Antibody Fv replacements against an XRE family transcriptional regulator

The target was an XRE family transcriptional regulator from Comamonadaceae.

Target sequence: MDNLKTRILGMKTEERDQLASSAGTTRGLLNQIAFGGKQIELGLADCFVALLPGLTLDGIPLTERARRQAKVRASAKRRRPAVAEAEQGV

Starting Fv, with heavy (HC) and light (LC) chains each numbered sequentially: VH: QVQLVESGPGLVQPSQSLSITCTVSGFSLTVYNVHWVRQSPGKGLEWLGVIYAFGSTDYNAAFISRLSITKDNSKSQVFFKMNSLQPNDTAVYYCDRFIPGGDDPHYWGQGTLVTVSA VL: DVLMTQSPLSLPVSLGDQASISCRSSQTLLDSYGINFLEWYLQKPGQSPKLLIYKGSSRDYGVPDRFSGSGSGTDFTLKISRVEAEDLGVYYCFQHLNDKYTFGGGTKLEIK

Structure prediction before any mutation:
Amino acid sequence: MDNLKTRILGMKTEERDQLASSAGTTRGLLNQIAFGGKQIELGLADCFVALLPGLTLDGIPLTERARRQAKVRASAKRRRPAVAEAEQGV
Amino acid sequence: QVQLVESGPGLVQPSQSLSITCTVSGFSLTVYNVHWVRQSPGKGLEWLGVIYAFGSTDYNAAFISRLSITKDNSKSQVFFKMNSLQPNDTAVYYCDRFIPGGDDPHYWGQGTLVTVSA
Amino acid sequence: DVLMTQSPLSLPVSLGDQASISCRSSQTLLDSYGINFLEWYLQKPGQSPKLLIYKGSSRDYGVPDRFSGSGSGTDFTLKISRVEAEDLGVYYCFQHLNDKYTFGGGTKLEIK
Repeated sequence: MDNLKTRILGMKTEERDQLASSAGTTRGLLNQIAFGGKQIELGLADCFVALLPGLTLDGIPLTERARRQAKVRASAKRRRPAVAEAEQGV
Repeated sequence: QVQLVESGPGLVQPSQSLSITCTVSGFSLTVYNVHWVRQSPGKGLEWLGVIYAFGSTDYNAAFISRLSITKDNSKSQVFFKMNSLQPNDTAVYYCDRFIPGGDDPHYWGQGTLVTVSA
Repeated sequence: DVLMTQSPLSLPVSLGDQASISCRSSQTLLDSYGINFLEWYLQKPGQSPKLLIYKGSSRDYGVPDRFSGSGSGTDFTLKISRVEAEDLGVYYCFQHLNDKYTFGGGTKLEIK
């Protein structure tokens, strides 16, 4: 299954250190994600999505809070600005 | 269905090289690592090395001077080469999709017996 | 590299006995976040090894509760509370610290 755990484990340890540094975290946290069942918050999850091509939030073990925040964010994207609708309706 | 199949020479003369091809199906070599393990009556299971999904390798220190693992992602093949075989290298050699930890299935090849004549 | 020492090498039992297998590593397998990088495998005759215990003490899915792992750091134990015929085979401890793997030498669980 192509998810954050498999992406971490698909790297040699030096490459994992670079991933951790780029995301502003540690190798220890990567180990907790891969083997320890660690769930992460949306800020760090967004970093991994940006750093790992093709990875989406569905492949990341999110905290309950992060899952709720992601839902709210997705709902906000579907709304049209009221100002734009008023201008088009003329 | 995930499958790994080893193809090797069976018999090797002392001091010669061993080449084994692992052909995989049901998964991508760009996503999963492939490990090499051997099993012998004298030493049980020995991990030999890994080729990572992203292409890097690691080797057991006892074998690093004579072992090379490569792959061709498009052919779904992993290549194992070990030099300077001696009779104590007689073993069954496996390639595996081997992920430590719970909830991830471990897939082993059927193994190929390699005998190094005494 | 991490050296793994397993004892005993052979463990003859009667069905229904308790069995205990020891594994020691040359360096700690416990990381700074509390994960023990130690697993236990069973290889039954003619089969590939199958995971029993991960992280030192967590049973894999479908593994009966008569199997228990304990220990931390360098000393680990696998216990089988009541040996059944399906439990016979060779048990291996396994470390994966820093993804350089080491198996223990194996313990053959067999009928007296």

Nothing was measured experimentally; all structures and binding effects were computed predictions.

Step 1, HC A53V in CDR-H2, was predicted to boost binding and was carried forward. Valine kept alanine's packing against target Gly10 and took over the backbone hydrogen bond to it from HC Phe54, while HC Pro100 gained contact with target Phe35. The branched side chain may have seated the loop better.

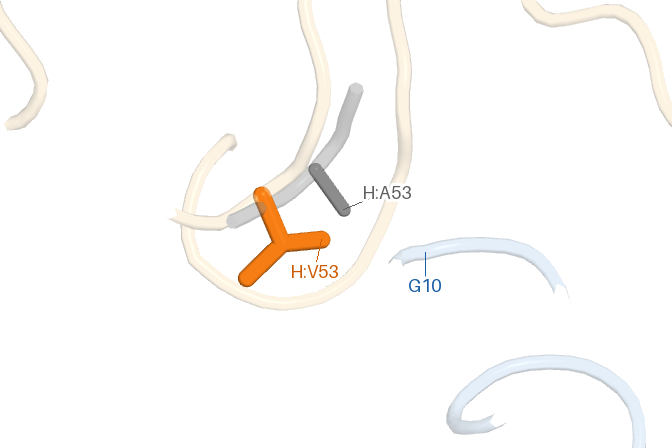
HC A53V beside target Gly10, with the old side chain gray, the new one orange and the target blue. In every panel, a dashed line is a polar contact in that particular model; the description keeps to bonds found in a majority of the models.

Step 2 combined HC F54R/T57E with LC H96V, and predicted affinity decreased sharply. HC Arg54 lost the packing against target Met11, HC Glu57 the backbone hydrogen bond to target Lys12, and LC Val96 the contact with target Phe35. HC Val53 also left target Gly10. No single replacement could be blamed.

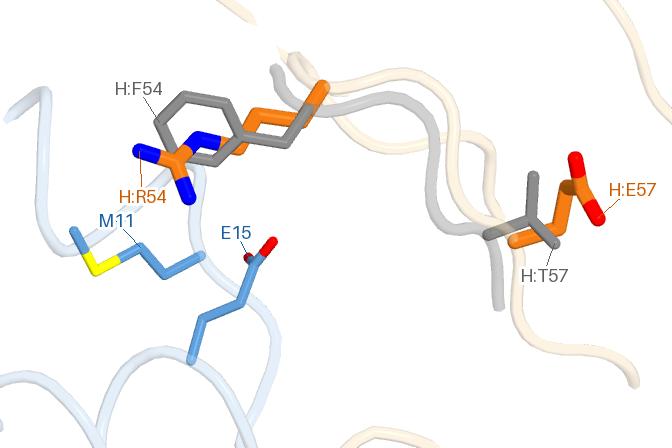
HC F54R/T57E with target Met11 and Glu15.

In step 3, HC N33L in CDR-H1 decreased predicted affinity. Leucine still lay against target Gly10 but could not reproduce asparagine's hydrogen bond to the backbone of target Leu9, a loss that new packing elsewhere apparently did not repay.

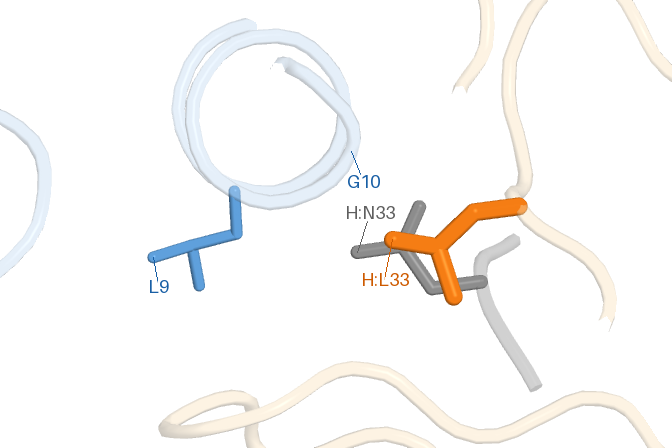
HC N33L with target Leu9 and Gly10.

Step 4, HC N33L/G101T, left predicted affinity about level with the best design so far and was not kept. The bond to target Leu9 was again missing, but the Fv shifted, and HC Thr101 in CDR-H3 rested against target Phe35, which glycine had only grazed. Threonine seemed to offset the cost of leucine.

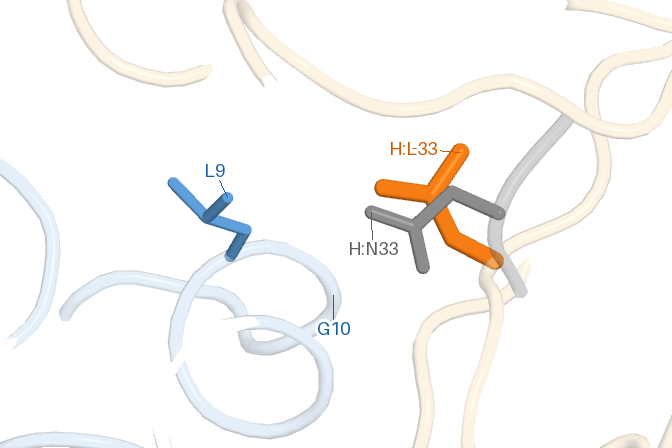
HC N33L, one replacement of the pair, with target Leu9 and Gly10.

Step 5, HC Y52N/D104L with LC I35L, was predicted to diminish binding. HC Tyr52 had covered target Gly10, Met11 and Lys12; asparagine instead hydrogen-bonded to the Gly10 backbone and Glu15. HC Leu104 made only glancing contacts, and LC Leu35 added target Gln32. Losing the broad aromatic surface was a plausible cause, though it was not tested alone.

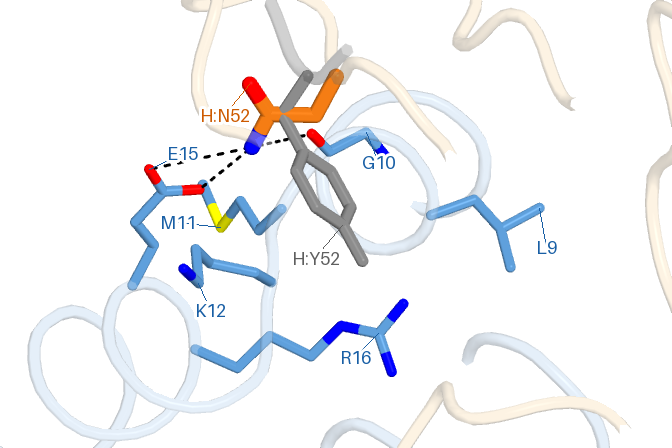
HC Y52N with target Gly10, Met11, Lys12 and Glu15.

With LC I35N in step 6, predicted affinity decreased. This CDR-L1 isoleucine had packed against target Phe35 and Gly36, which asparagine hardly reached. A polar amide probably suited that nonpolar patch less well, despite a new hydrogen bond from LC Lys55 to the target Phe35 backbone.

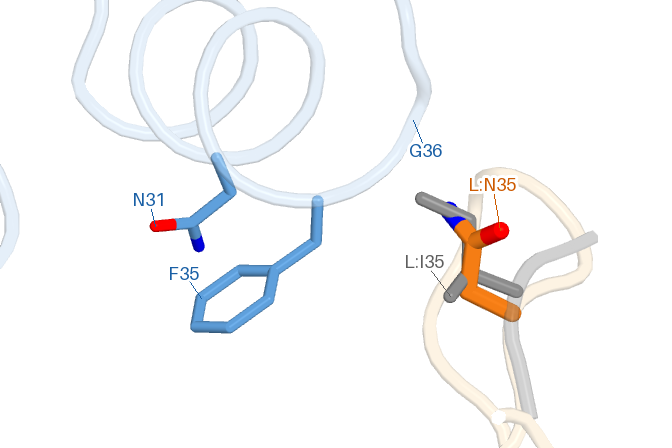
LC I35N with target Asn31, Phe35 and Gly36.

Step 7, HC F54A, made little difference to predicted affinity and was set aside. Removing the ring cost the contact with target Met11, while the LC gained hydrogen bonds to target Thr13, Arg27 and Phe35. Either the ring contributed little or those bonds compensated.

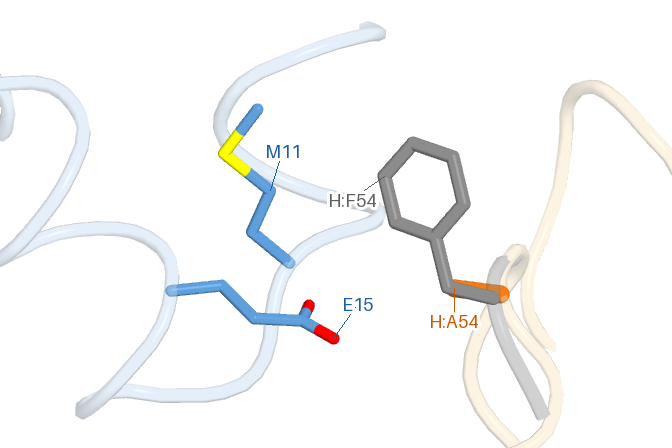
HC F54A with target Met11 and Glu15.

Step 8, HC G101L, was predicted to diminish binding greatly. Leucine packed against target Phe35 where glycine had only brushed it, but HC Asn33 lost its bond to target Leu9, and HC Tyr52 and Ser56 lost packing against target Gly10 and Lys12, respectively. The bulky side chain may have displaced the neighboring loops.

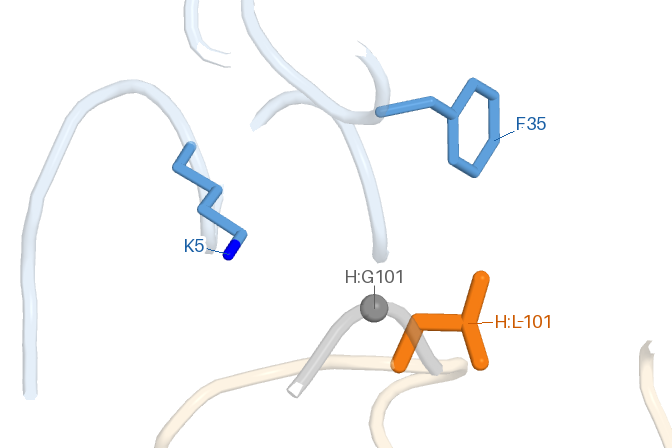
HC G101L with target Lys5 and Phe35.

After LC Y33Q in step 9, predicted affinity was essentially unchanged, and tyrosine stayed. Glutamine preserved the packing against target Gly28 and Gln32 and added a hydrogen bond to Gln32, perhaps worth little more than the bonds to water it replaced.

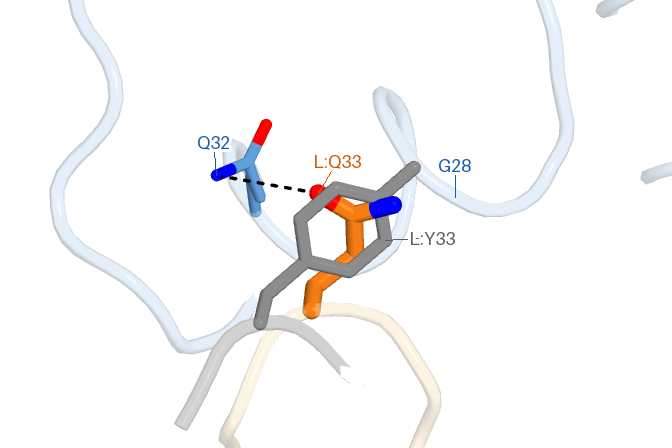
LC Y33Q with target Gly28 and Gln32.

Step 10, HC Y52W/D103E, held predicted affinity roughly steady and was not adopted. Tryptophan covered target Gly10, Met11 and Lys12 as tyrosine had, suggesting that either ring could serve. HC Glu103 only skimmed target Lys5, and aspartate there had made no lasting contact.

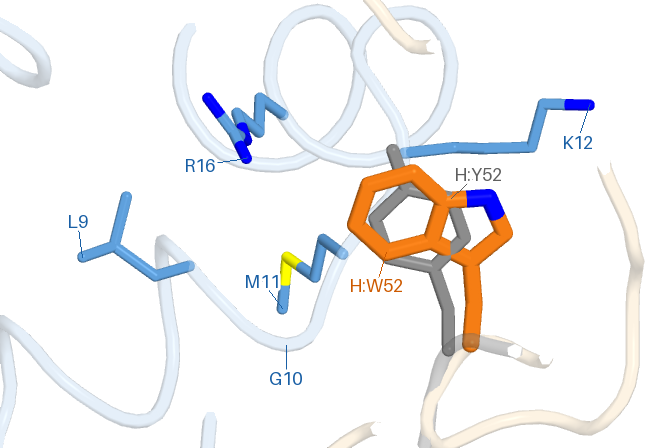
HC Y52W with target Gly10, Met11 and Lys12.

Step 11 joined HC V53T/D104Y to LC Y33Q, and predicted affinity decreased steeply. HC Val53 had sat against target Gly10 and HC Asp104 near target Met1, but the variant could not be placed reliably, so contacts offered no explanation. Since LC Y33Q alone had been neutral, suspicion fell on the HC replacements or the combination.

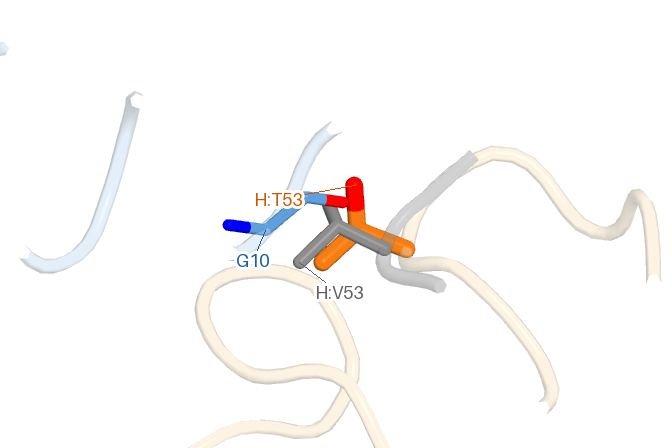
HC V53T with target Gly10, the variant overlaid on the earlier design's pose.

Step 12, HC N33L/G101T with LC D99E, increased predicted affinity and became the best design so far. In CDR-L3, aspartate had formed a salt bridge with target Arg16. The longer glutamate instead lay against target Lys12 and Thr13 and hydrogen-bonded to the Thr13 backbone and side chain, despite the like charge of target Glu14 nearby. The Fv shifted, with HC Leu33 still against target Gly10 and HC Thr101 now against target Leu9. Only LC D99E distinguished this variant from step 4, so it accounted for the gain in this background, although it was never tried alone.

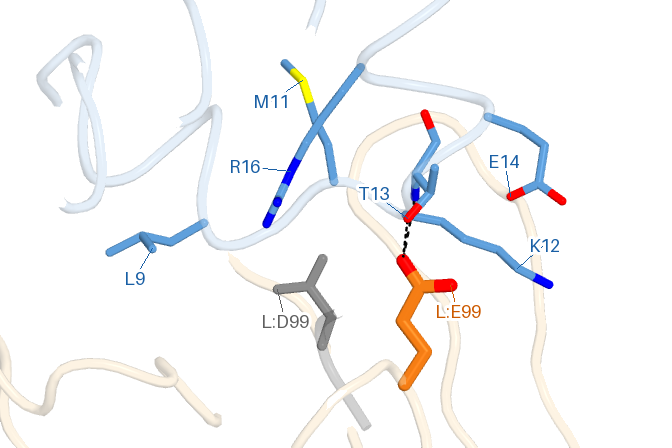
LC D99E with target Lys12, Thr13, Glu14 and Arg16.

Step 13 added HC S56M and LC F37L, which together were predicted to boost binding and were retained. Methionine gave up serine's side-chain hydrogen bond to target Glu15, kept the backbone one, and extended the packing from Lys12 and Glu15 to Glu14, possibly by lying along their aliphatic stems. LC Leu37 lost phenylalanine's contact with target Phe35, while LC Glu99 gained a salt bridge to target Lys12. The two replacements' contributions could not be separated.

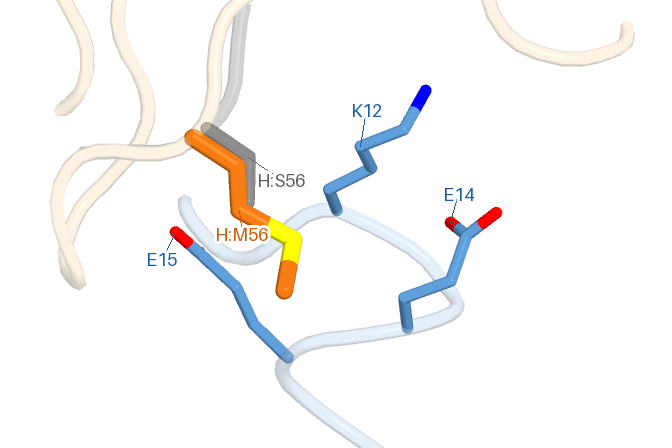
HC S56M with target Lys12, Glu14 and Glu15.

Step 14, HC L33P/Y52K/P100V, brought a large decrease in predicted affinity. The replaced residues had together covered target Leu9 through Lys12, and no dependable model of the new complex emerged. Proline might have distorted CDR-H1, or lysine might have repelled target Lys12, but both ideas remained conjecture.

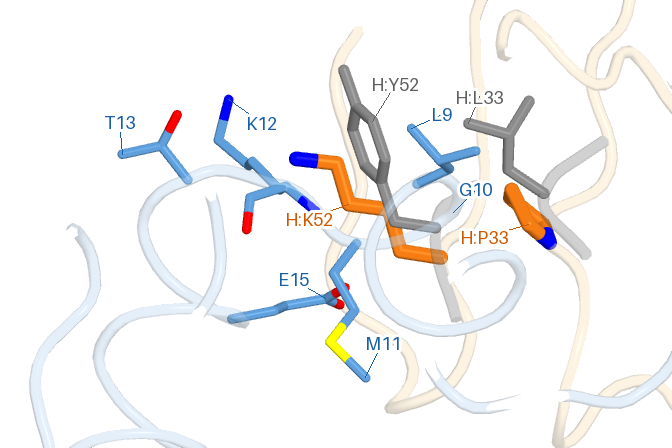
HC L33P/Y52K with target Leu9 through Thr13 and Glu15, the variant overlaid on the earlier design's pose.

In step 15, HC G102A had no appreciable effect on predicted affinity and was dropped. Glycine had been just within reach of target Leu9 and alanine made no stable contact, consistent with a peripheral position.

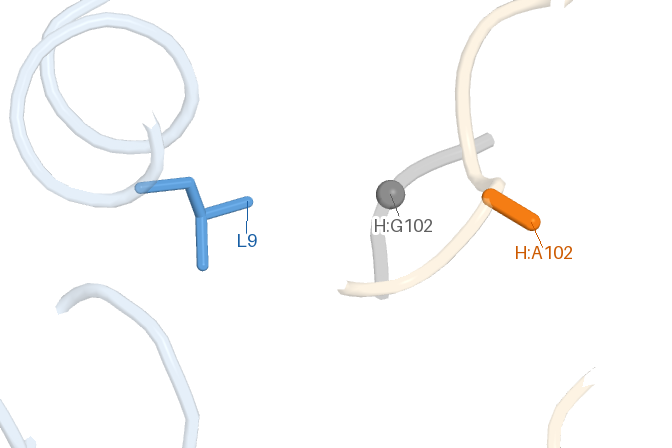
HC G102A with target Leu9.

The best design overall came from step 13 and carried HC N33L/A53V/S56M/G101T and LC F37L/D99E. Its predicted affinity was far above that of the starting Fv, and its interface was modelled with confidence.

Final sequence: VH: QVQLVESGPGLVQPSQSLSITCTVSGFSLTVYLVHWVRQSPGKGLEWLGVIYVFGMTDYNAAFISRLSITKDNSKSQVFFKMNSLQPNDTAVYYCDRFIPTGDDPHYWGQGTLVTVSA VL: DVLMTQSPLSLPVSLGDQASISCRSSQTLLDSYGINLLEWYLQKPGQSPKLLIYKGSSRDYGVPDRFSGSGSGTDFTLKISRVEAEDLGVYYCFQHLNEKYTFGGGTKLEIK

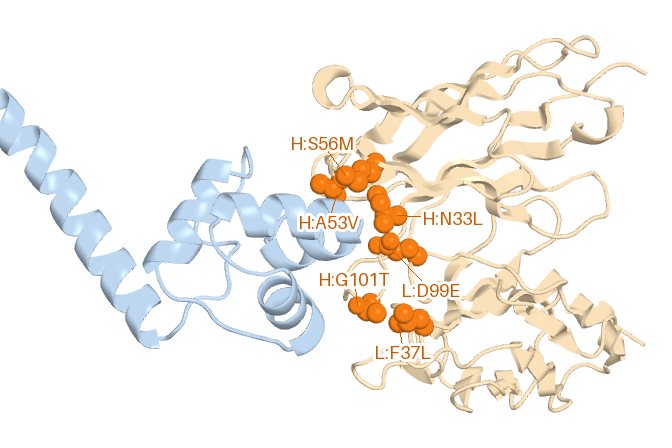
The whole final complex, with the target pale blue, the Fv pale orange and side chains that differ from the start as orange spheres.

The predictions favored a binder centered on the target stretch from Leu9 to Glu15. CDR-H2 carried much of it, with an aromatic ring at HC 52 over target Met11 and Lys12, valine at HC 53 against target Gly10, and backbone hydrogen bonds from HC 53 through 56 to target Glu15. Methionine at HC 56 was favored alongside LC Leu37. Acidic side chains at HC 58 and LC 99 paired with target Lys12, the LC glutamate also bonding to target Thr13. HC Val31 and Tyr32 held the target's N-terminal segment, and the nonpolar HC Ile99 and Pro100 covered target Leu9.

The predictions disfavored leucine at HC 101, leucine at HC 33 without HC Thr101, and asparagine at LC 35. Combinations that removed the ring at HC 52, put threonine at HC 53 or charged HC 54 and 57 also fared poorly, though none of those replacements was isolated.